Scientist: This site on a SnoaL-like domain-containing protein from Streptomycetaceae mixes greasy side chains with arginines and exposed backbone. How does a 63-residue minibinder cover the nonpolar surface while satisfying the polar groups around it?

The target is: MPVSDNLSQARPTEAQEPARSADTSPPSRDSPNLELIRAAYQAFHRRDVEALLGVLAPDVRWVHPDGMSAYDLGGTKNGHAGVRNFLSRVPTVLNGMRLEPQEFVASGDRVVVFGVRHVTSVRGRTERLKFVHSWTLRDGKATVMEDIFDTVVFHRLIES

The starting binder is: MYEGFTGEERWELMIIQGDIKGAPDDPEVQKFFKEFLKRSSKKQLKVLKKIFTKEQIEKALKA

Predicted starting complex, target first:
């Protein structure tokens, strides 16, 4: 039970605590989850689909906003087959994509990644889109990836 | 436009196009583009020559 009622009792932050320089020992909690998710982005950058799938549980849920369903890219794609299908569909609307993950936040069985992607539509228009990737992990594999972003900007890119 | 490529290859090509546009001087970008070029069939290379300039292809092959 998270009887962590006392967690909601947040104290005022002491944000400018200079004691940081006194103890720089990194916690050993650089979790295997963080390393696994960093490897997923490395696999993406290499265009290594098999390495990417190796990060994903066989029953992974690969989730995108419902607003993407007009391009058969929204909702939940299941398993490695669902992920392959998703990857094969993206080029029907995009001629270019480059991910720039910028911040990784790991806590327990979760890793949340903030970044930007540079996307070029098949009509040649380019946009810079913020994204959040919400990862859930179990037993050394990702069981959920949810992509969260502003679909209005994406639709405008595709439709014009 | 991507005739002769599988869905997975089309996805790879989409990433390569983004990388060549956004980071053409990154050695890893050039290395991966070179690898893609080298495993492409003659039919696929005809399509790639319509997508990339001769200069872009030559730069990758020298990487």
């Amino acid at each position: 039970m998270p009887v962590s009622d006392n967690l909601s009792q947040a104290r005022p932050t002491e944000a400018q605590e200079p004691a940081r320089s006194a103890d720089t020992s990194p916690p050993s909690r650089d979790s295997p989850n963080l390393e696994l998710i960093r490897a997923a982005y490395q696999a993406f950058h290499r265009r290594d689909v098999e390495a990417l799938l190796g990060v994903l549980a066989p029953d992974v849920r690969w989730v995108h906003p419902d607003g993407m369903s007009a391009y058969d890219l929204g909702g939940t794609k299941n398993g490695h087959a669902g992920v392959r299908n998703f990857l094969s569909r993206v080029p029907t609307v995009l001629n270019g994509m480059r991910l720039e993950p910028q911040e990784f936040v790991a806590s327990g069985d979760r890793v949340v990644v903030f970044g930007v992607r540079h996307v070029t539509s098949v009509r040649g228009r380019t946009e810079r889109l913020k994204f959040v990737h919400s990862w859930t992990l179990r037993d050394g594999k990702a069981t959920v990836m949810e992509d969260i972003f502003d679909t209005v900007v994406f639709h405008r890119l595709i439709e014009s | 436009m991507y005739e002769g490529f599988t869905g997975e290859e089309r996805w790879e090509l989409m990433i390569i196009q983004g990388d060549i546009k956004g980071a053409p001087d990154d050695p890893e970008v050039q290395k991966f583009f070179k690898e893609f070029l080298k495993r492409s069939s003659k039919k696929q290379l005809k399509v790639l020559k319509k997508i990339f300039t001769k200069e872009q292809i030559e730069k990758a092959l020298k990487a």

Colleague: Every structure and outcome here is computed, with nothing measured in an assay. The binder's first helix lays W11, M14 and I15 against a patch that includes target F44, V49, L87, V90 and M97. Binder E8 and D19 form salt bridges with target R84 and R98. This design is our first baseline.

Scientist: Tell me if I15L+I16W compromises predicted binding.

Colleague: No, predicted binding is intact, and the baseline stays. L15 still touches target F44, R47 and M97 and adds a backbone hydrogen bond to R47. W16 rests on that arginine as isoleucine does, while binder F32 loses contact with it.

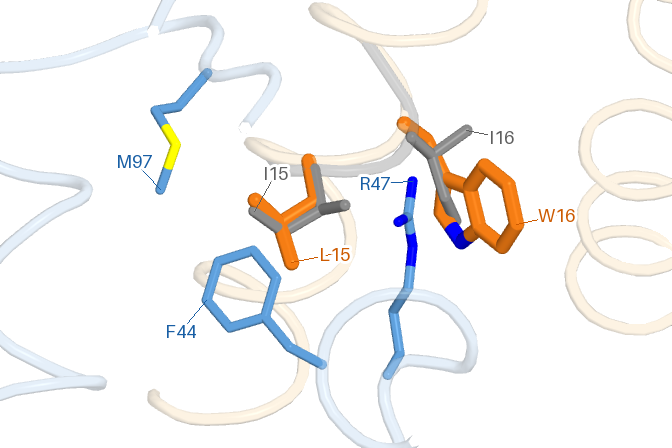
I15L+I16W, with old side chains gray, new ones orange, and target F44, R47 and M97 blue. Throughout, dashed lines are the polar contacts of just the one model drawn; a bond that most other predictions lack is treated as absent in the text.

Scientist: I need a binder at least as good as the baseline. Does E12Y+M14L clear that bar?

Colleague: No, it is predicted to fall far short. In the baseline, binder E12 lies against target R47, while M14 nestles among target V90, P91, L94, G96 and M97, bonding backbone to backbone with M97. The mutant has no reliable placement, and neither swap can be blamed alone.

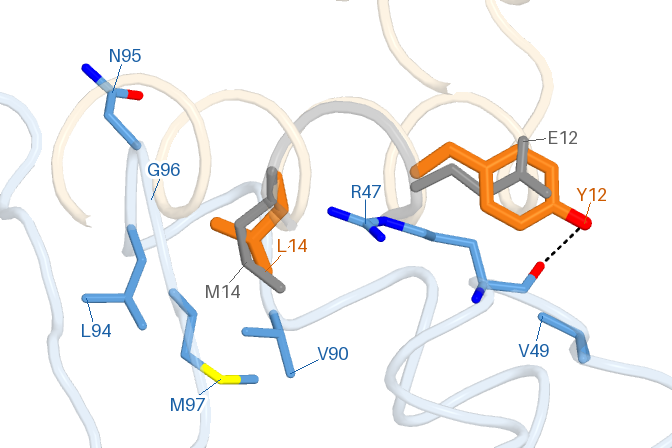
E12Y+M14L among target R47, V49, V90, L94 and M97.

Scientist: How does Y2H fare against the target, compared with the baseline?

Colleague: About equally in the prediction, so it isn't kept. Y2, in a binder loop, hydrogen-bonds to target N95, whereas histidine finds no lasting partner. That bond seems dispensable.

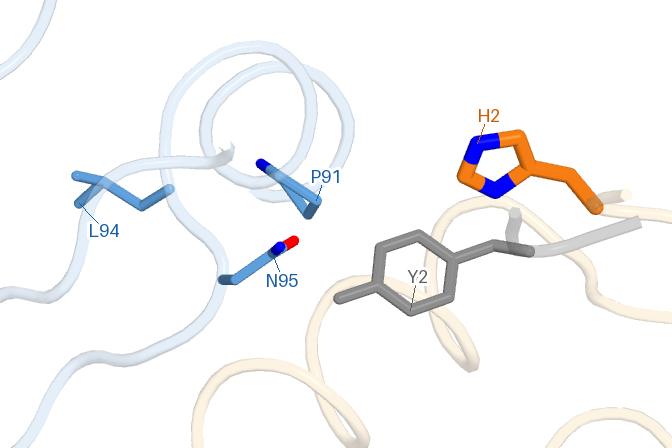
Y2H beside target P91, L94 and N95.

Scientist: Would M14A be expected to bind less well than the baseline?

Colleague: Yes, far weaker binding is predicted, with no dependable bound arrangement. Alanine could still offer a backbone bond to target M97, so the likely loss is methionine's long, flexible side chain reaching among target V90, P91 and L94. Branched leucine may also fit poorly there, though its mutant carries a second swap.

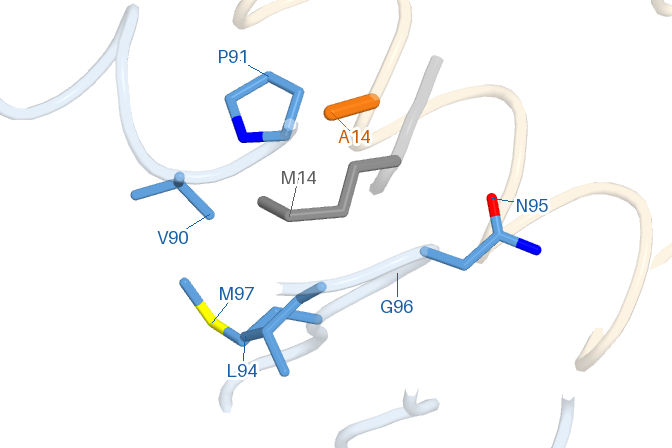
M14A with target V90, P91, L94, G96 and M97.

Scientist: Does F33M strengthen or weaken the complex?

Colleague: It is predicted to do neither, and the baseline stands. F33, on the binder's second helix, only grazes target R47, and methionine makes no persistent contact, so little changes at the interface.

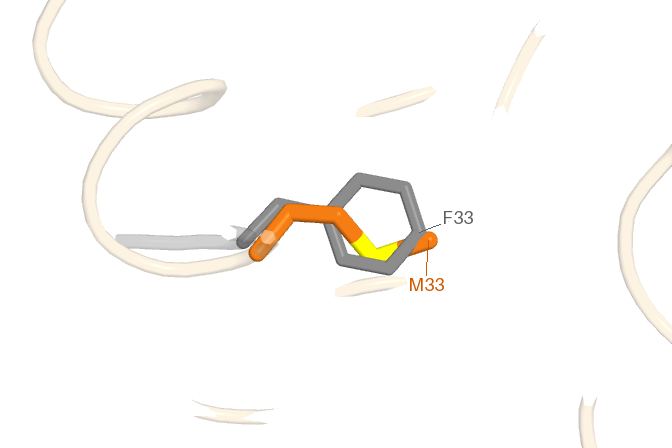
F33M, with no target residue near enough to draw.

Scientist: Tell me if A23S compromises modelled binding.

Colleague: Yes, predicted binding is compromised. Either residue in this binder loop just brushes target R98, but the mutant loses the salt bridge from binder D19 to that arginine. Serine may shift the loop enough to disturb the pair.

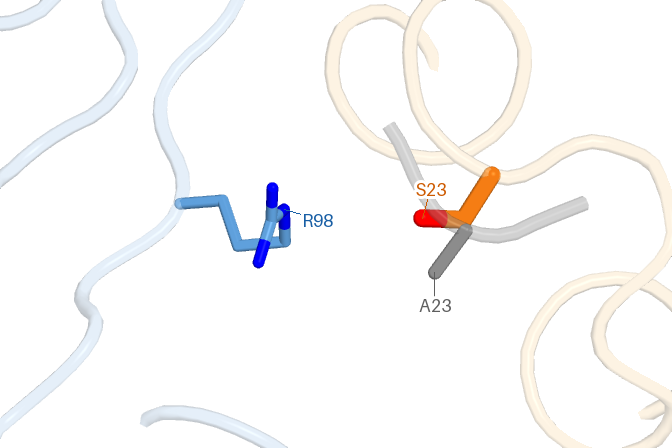
A23S next to target R98.

Scientist: Is I15R at least as good as the baseline?

Colleague: No, it falls far short in the prediction, which finds no convincing way to dock it. Binder I15 sits against target F44, R47 and M97. Arginine would bring a long, positive side chain onto nonpolar surface beside another positive charge, a plausible reason for the loss.

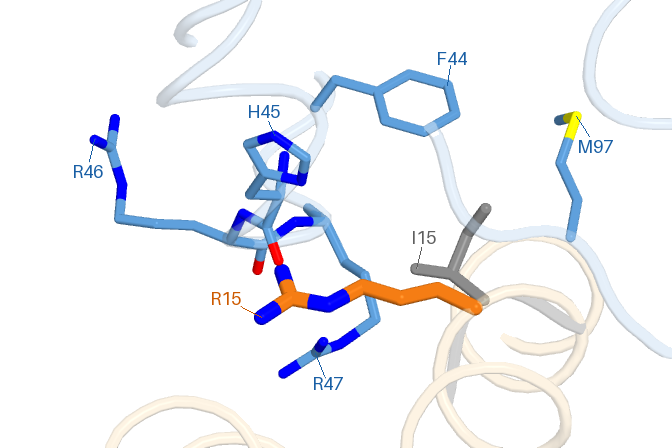
I15R laid onto the earlier design's pose, with target F44, H45, R46, R47 and M97.

Scientist: How does I15V fare?

Colleague: About equally, as modelled, so I15 stays. Valine holds on to target F44 and R47 but no longer reaches M97. Along with the leucine mutant, this suggests some freedom among branched nonpolar side chains.

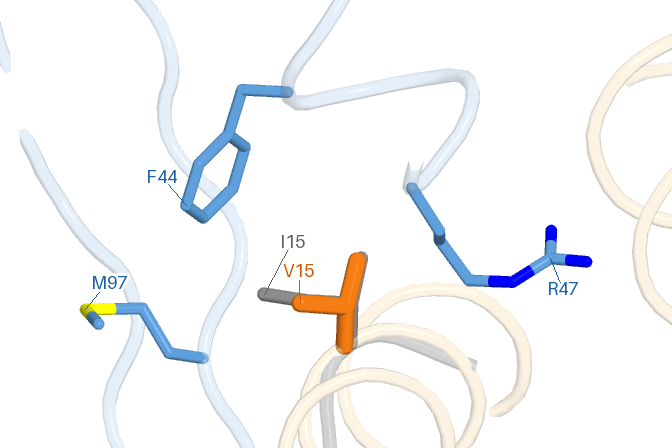
I15V against target F44, R47 and M97.

Scientist: Would G4D+R39K be expected to bind less well?

Colleague: No, better binding is expected, and this becomes the baseline. Neither binder position, 4 in a loop or 39 in the second helix, has a steady target contact before or after, and binder Y2 loses its bond to target N95. The contacts don't explain the gain or say which swap matters.

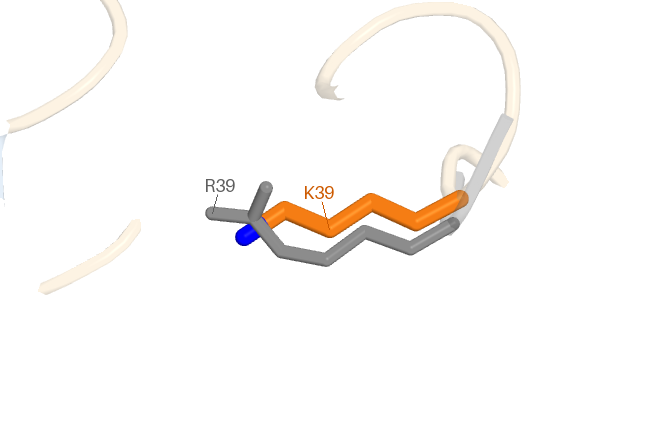
R39K, with no target residue close enough to show.

Scientist: Does I15M+G18A strengthen or weaken the complex?

Colleague: It greatly weakens the predicted complex. M15 keeps isoleucine's partners and adds a backbone bond to target R47. Binder G18, in the first helix, skims target G96, M97 and R98, while alanine presses on the first two. Binder M14 gains contact with target N95 and D19 pairs with R47, but M14 and Q17 lose their hydrogen bonds to the target backbone, and I16 leaves R47. The added methyl may push the helix off the target strand, though the swaps aren't separated.

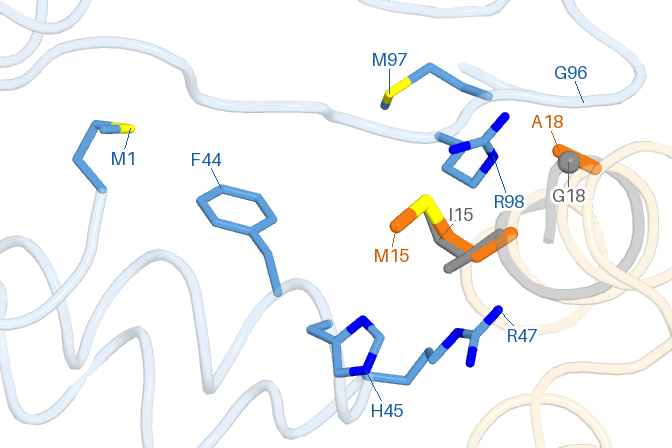
I15M+G18A with target F44, R47, G96, M97 and R98.

Scientist: Tell me if G18A+V29E compromises computed binding.

Colleague: Yes, severely in the prediction, and no trustworthy pose emerges. Binder V29, on the second helix, lightly touches target H45 and R98 in the baseline. Both mutants containing G18A do badly, which hints at little room beside the target strand, but neither isolates it.

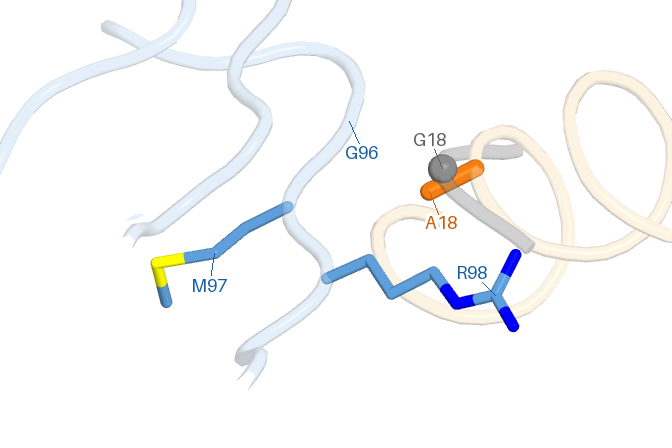
G18A facing target G96, M97 and R98.

Scientist: Does I16L+A23L clear the bar set by the baseline?

Colleague: No, it is computed to fall far short. L16 keeps only a glancing contact with target R47, while L23 now leans on target R98. Binder D19 trades R98 for R47, which binder E28 also pairs with. Binder E8 loses target R84, and F32 loses target R46. As with A23S, a larger residue at 23 may upset D19's pairing, although I16L could contribute.

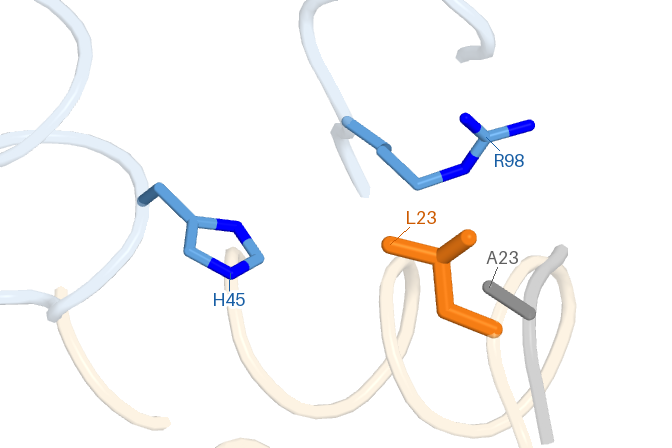
A23L near target H45 and R98.

Scientist: How does E8D+E28D compare with the baseline?

Colleague: It is predicted to fare far worse. Both swaps keep the charge but shorten the side chain by one carbon. D8 still pairs with target R84 but leaves V49, and position 28, on the second helix, loses its hydrogen bond to target H45. Binder K21 also leaves target T126, while Y2 regains target N95. Reach seems to matter at one or both positions.

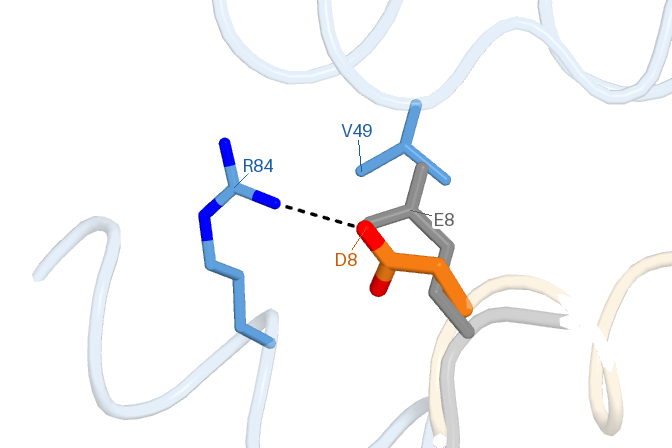
E8D with target V49 and R84.

Scientist: Would weaker binding be expected from K31E?

Colleague: Yes, weaker binding is predicted. This second-helix position has no stable target contact with either charge, so the contacts leave the result unexplained.

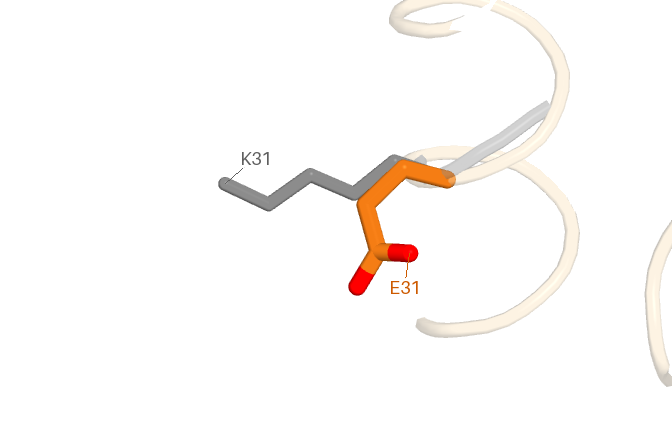
K31E, with no target residue within drawing range.

Scientist: Does F32N strengthen or weaken the complex?

Colleague: It strengthens the modelled complex and joins the baseline. F32, on the second helix, lies against target R46 and R47 and has a backbone hydrogen bond to R47. Asparagine keeps only the bond. A smaller polar group may suit this charged edge better, though no new contact accounts for the gain.

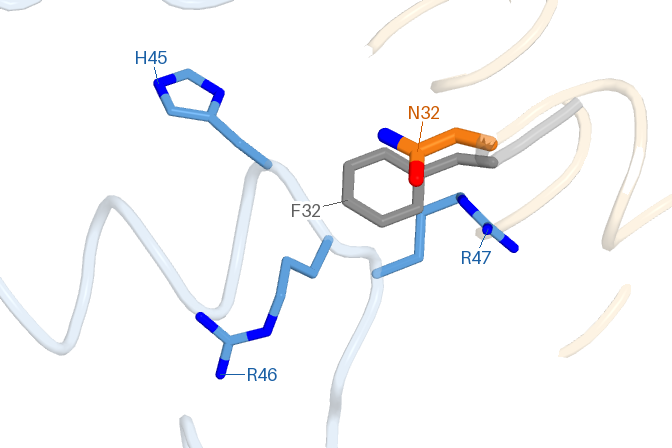
F32N beside target H45, R46 and R47.

Scientist: Tell me if Q17H+K39H compromises modelled binding.

Colleague: Yes, predicted binding suffers greatly. H17, on the first helix, keeps glutamine's packing and backbone bond with target N95 and adds contact with G96. H39 removes a positive charge that now lies near target R47. Those changes look harmless, yet binder E8 loses its bridge to target R84 and N32 its bond to R47. The binder may sit differently, through either swap.

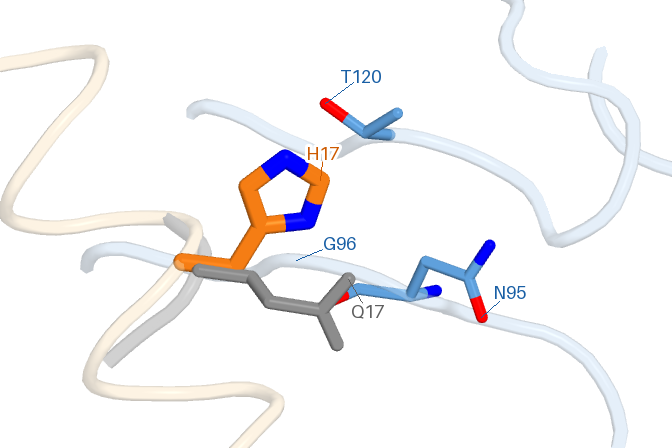
Q17H with target N95, G96 and T120.

Scientist: Which design comes out best overall?

Colleague: The one carrying G4D+F32N+R39K, predicted to bind far better than the start, with a confidently modelled interface.

Its sequence is: MYEDFTGEERWELMIIQGDIKGAPDDPEVQKNFKEFLKKSSKKQLKVLKKIFTKEQIEKALKA

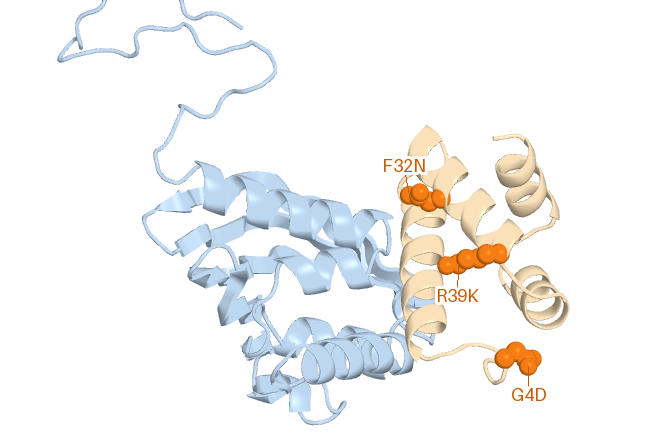
The whole final complex, with the target pale blue, the binder pale orange, and side chains that differ from the start as orange spheres.

Scientist: So what does this target want from a binder?

Colleague: The predictions favor a helix with a nonpolar center: aromatic W11 against target F44, V49 and L87, long M14 among target V90, L94 and M97, and a branched nonpolar residue at binder position 15. Around it, they favor acidic E8, E12 and D19 paired with target R84, R47 and R98, and hydrogen bonds from binder R10, M14 and Q17 to the target backbone. They prefer asparagine to phenylalanine at 32, and D4 with K39 as a pair.

They argue against alanine at binder position 14, arginine at 15, enlarging A23, and glutamate at 31. Less certainly, since the evidence comes from paired swaps, they favor leaving G18 tiny, retaining Q17, and keeping the full reach of E8 and E28.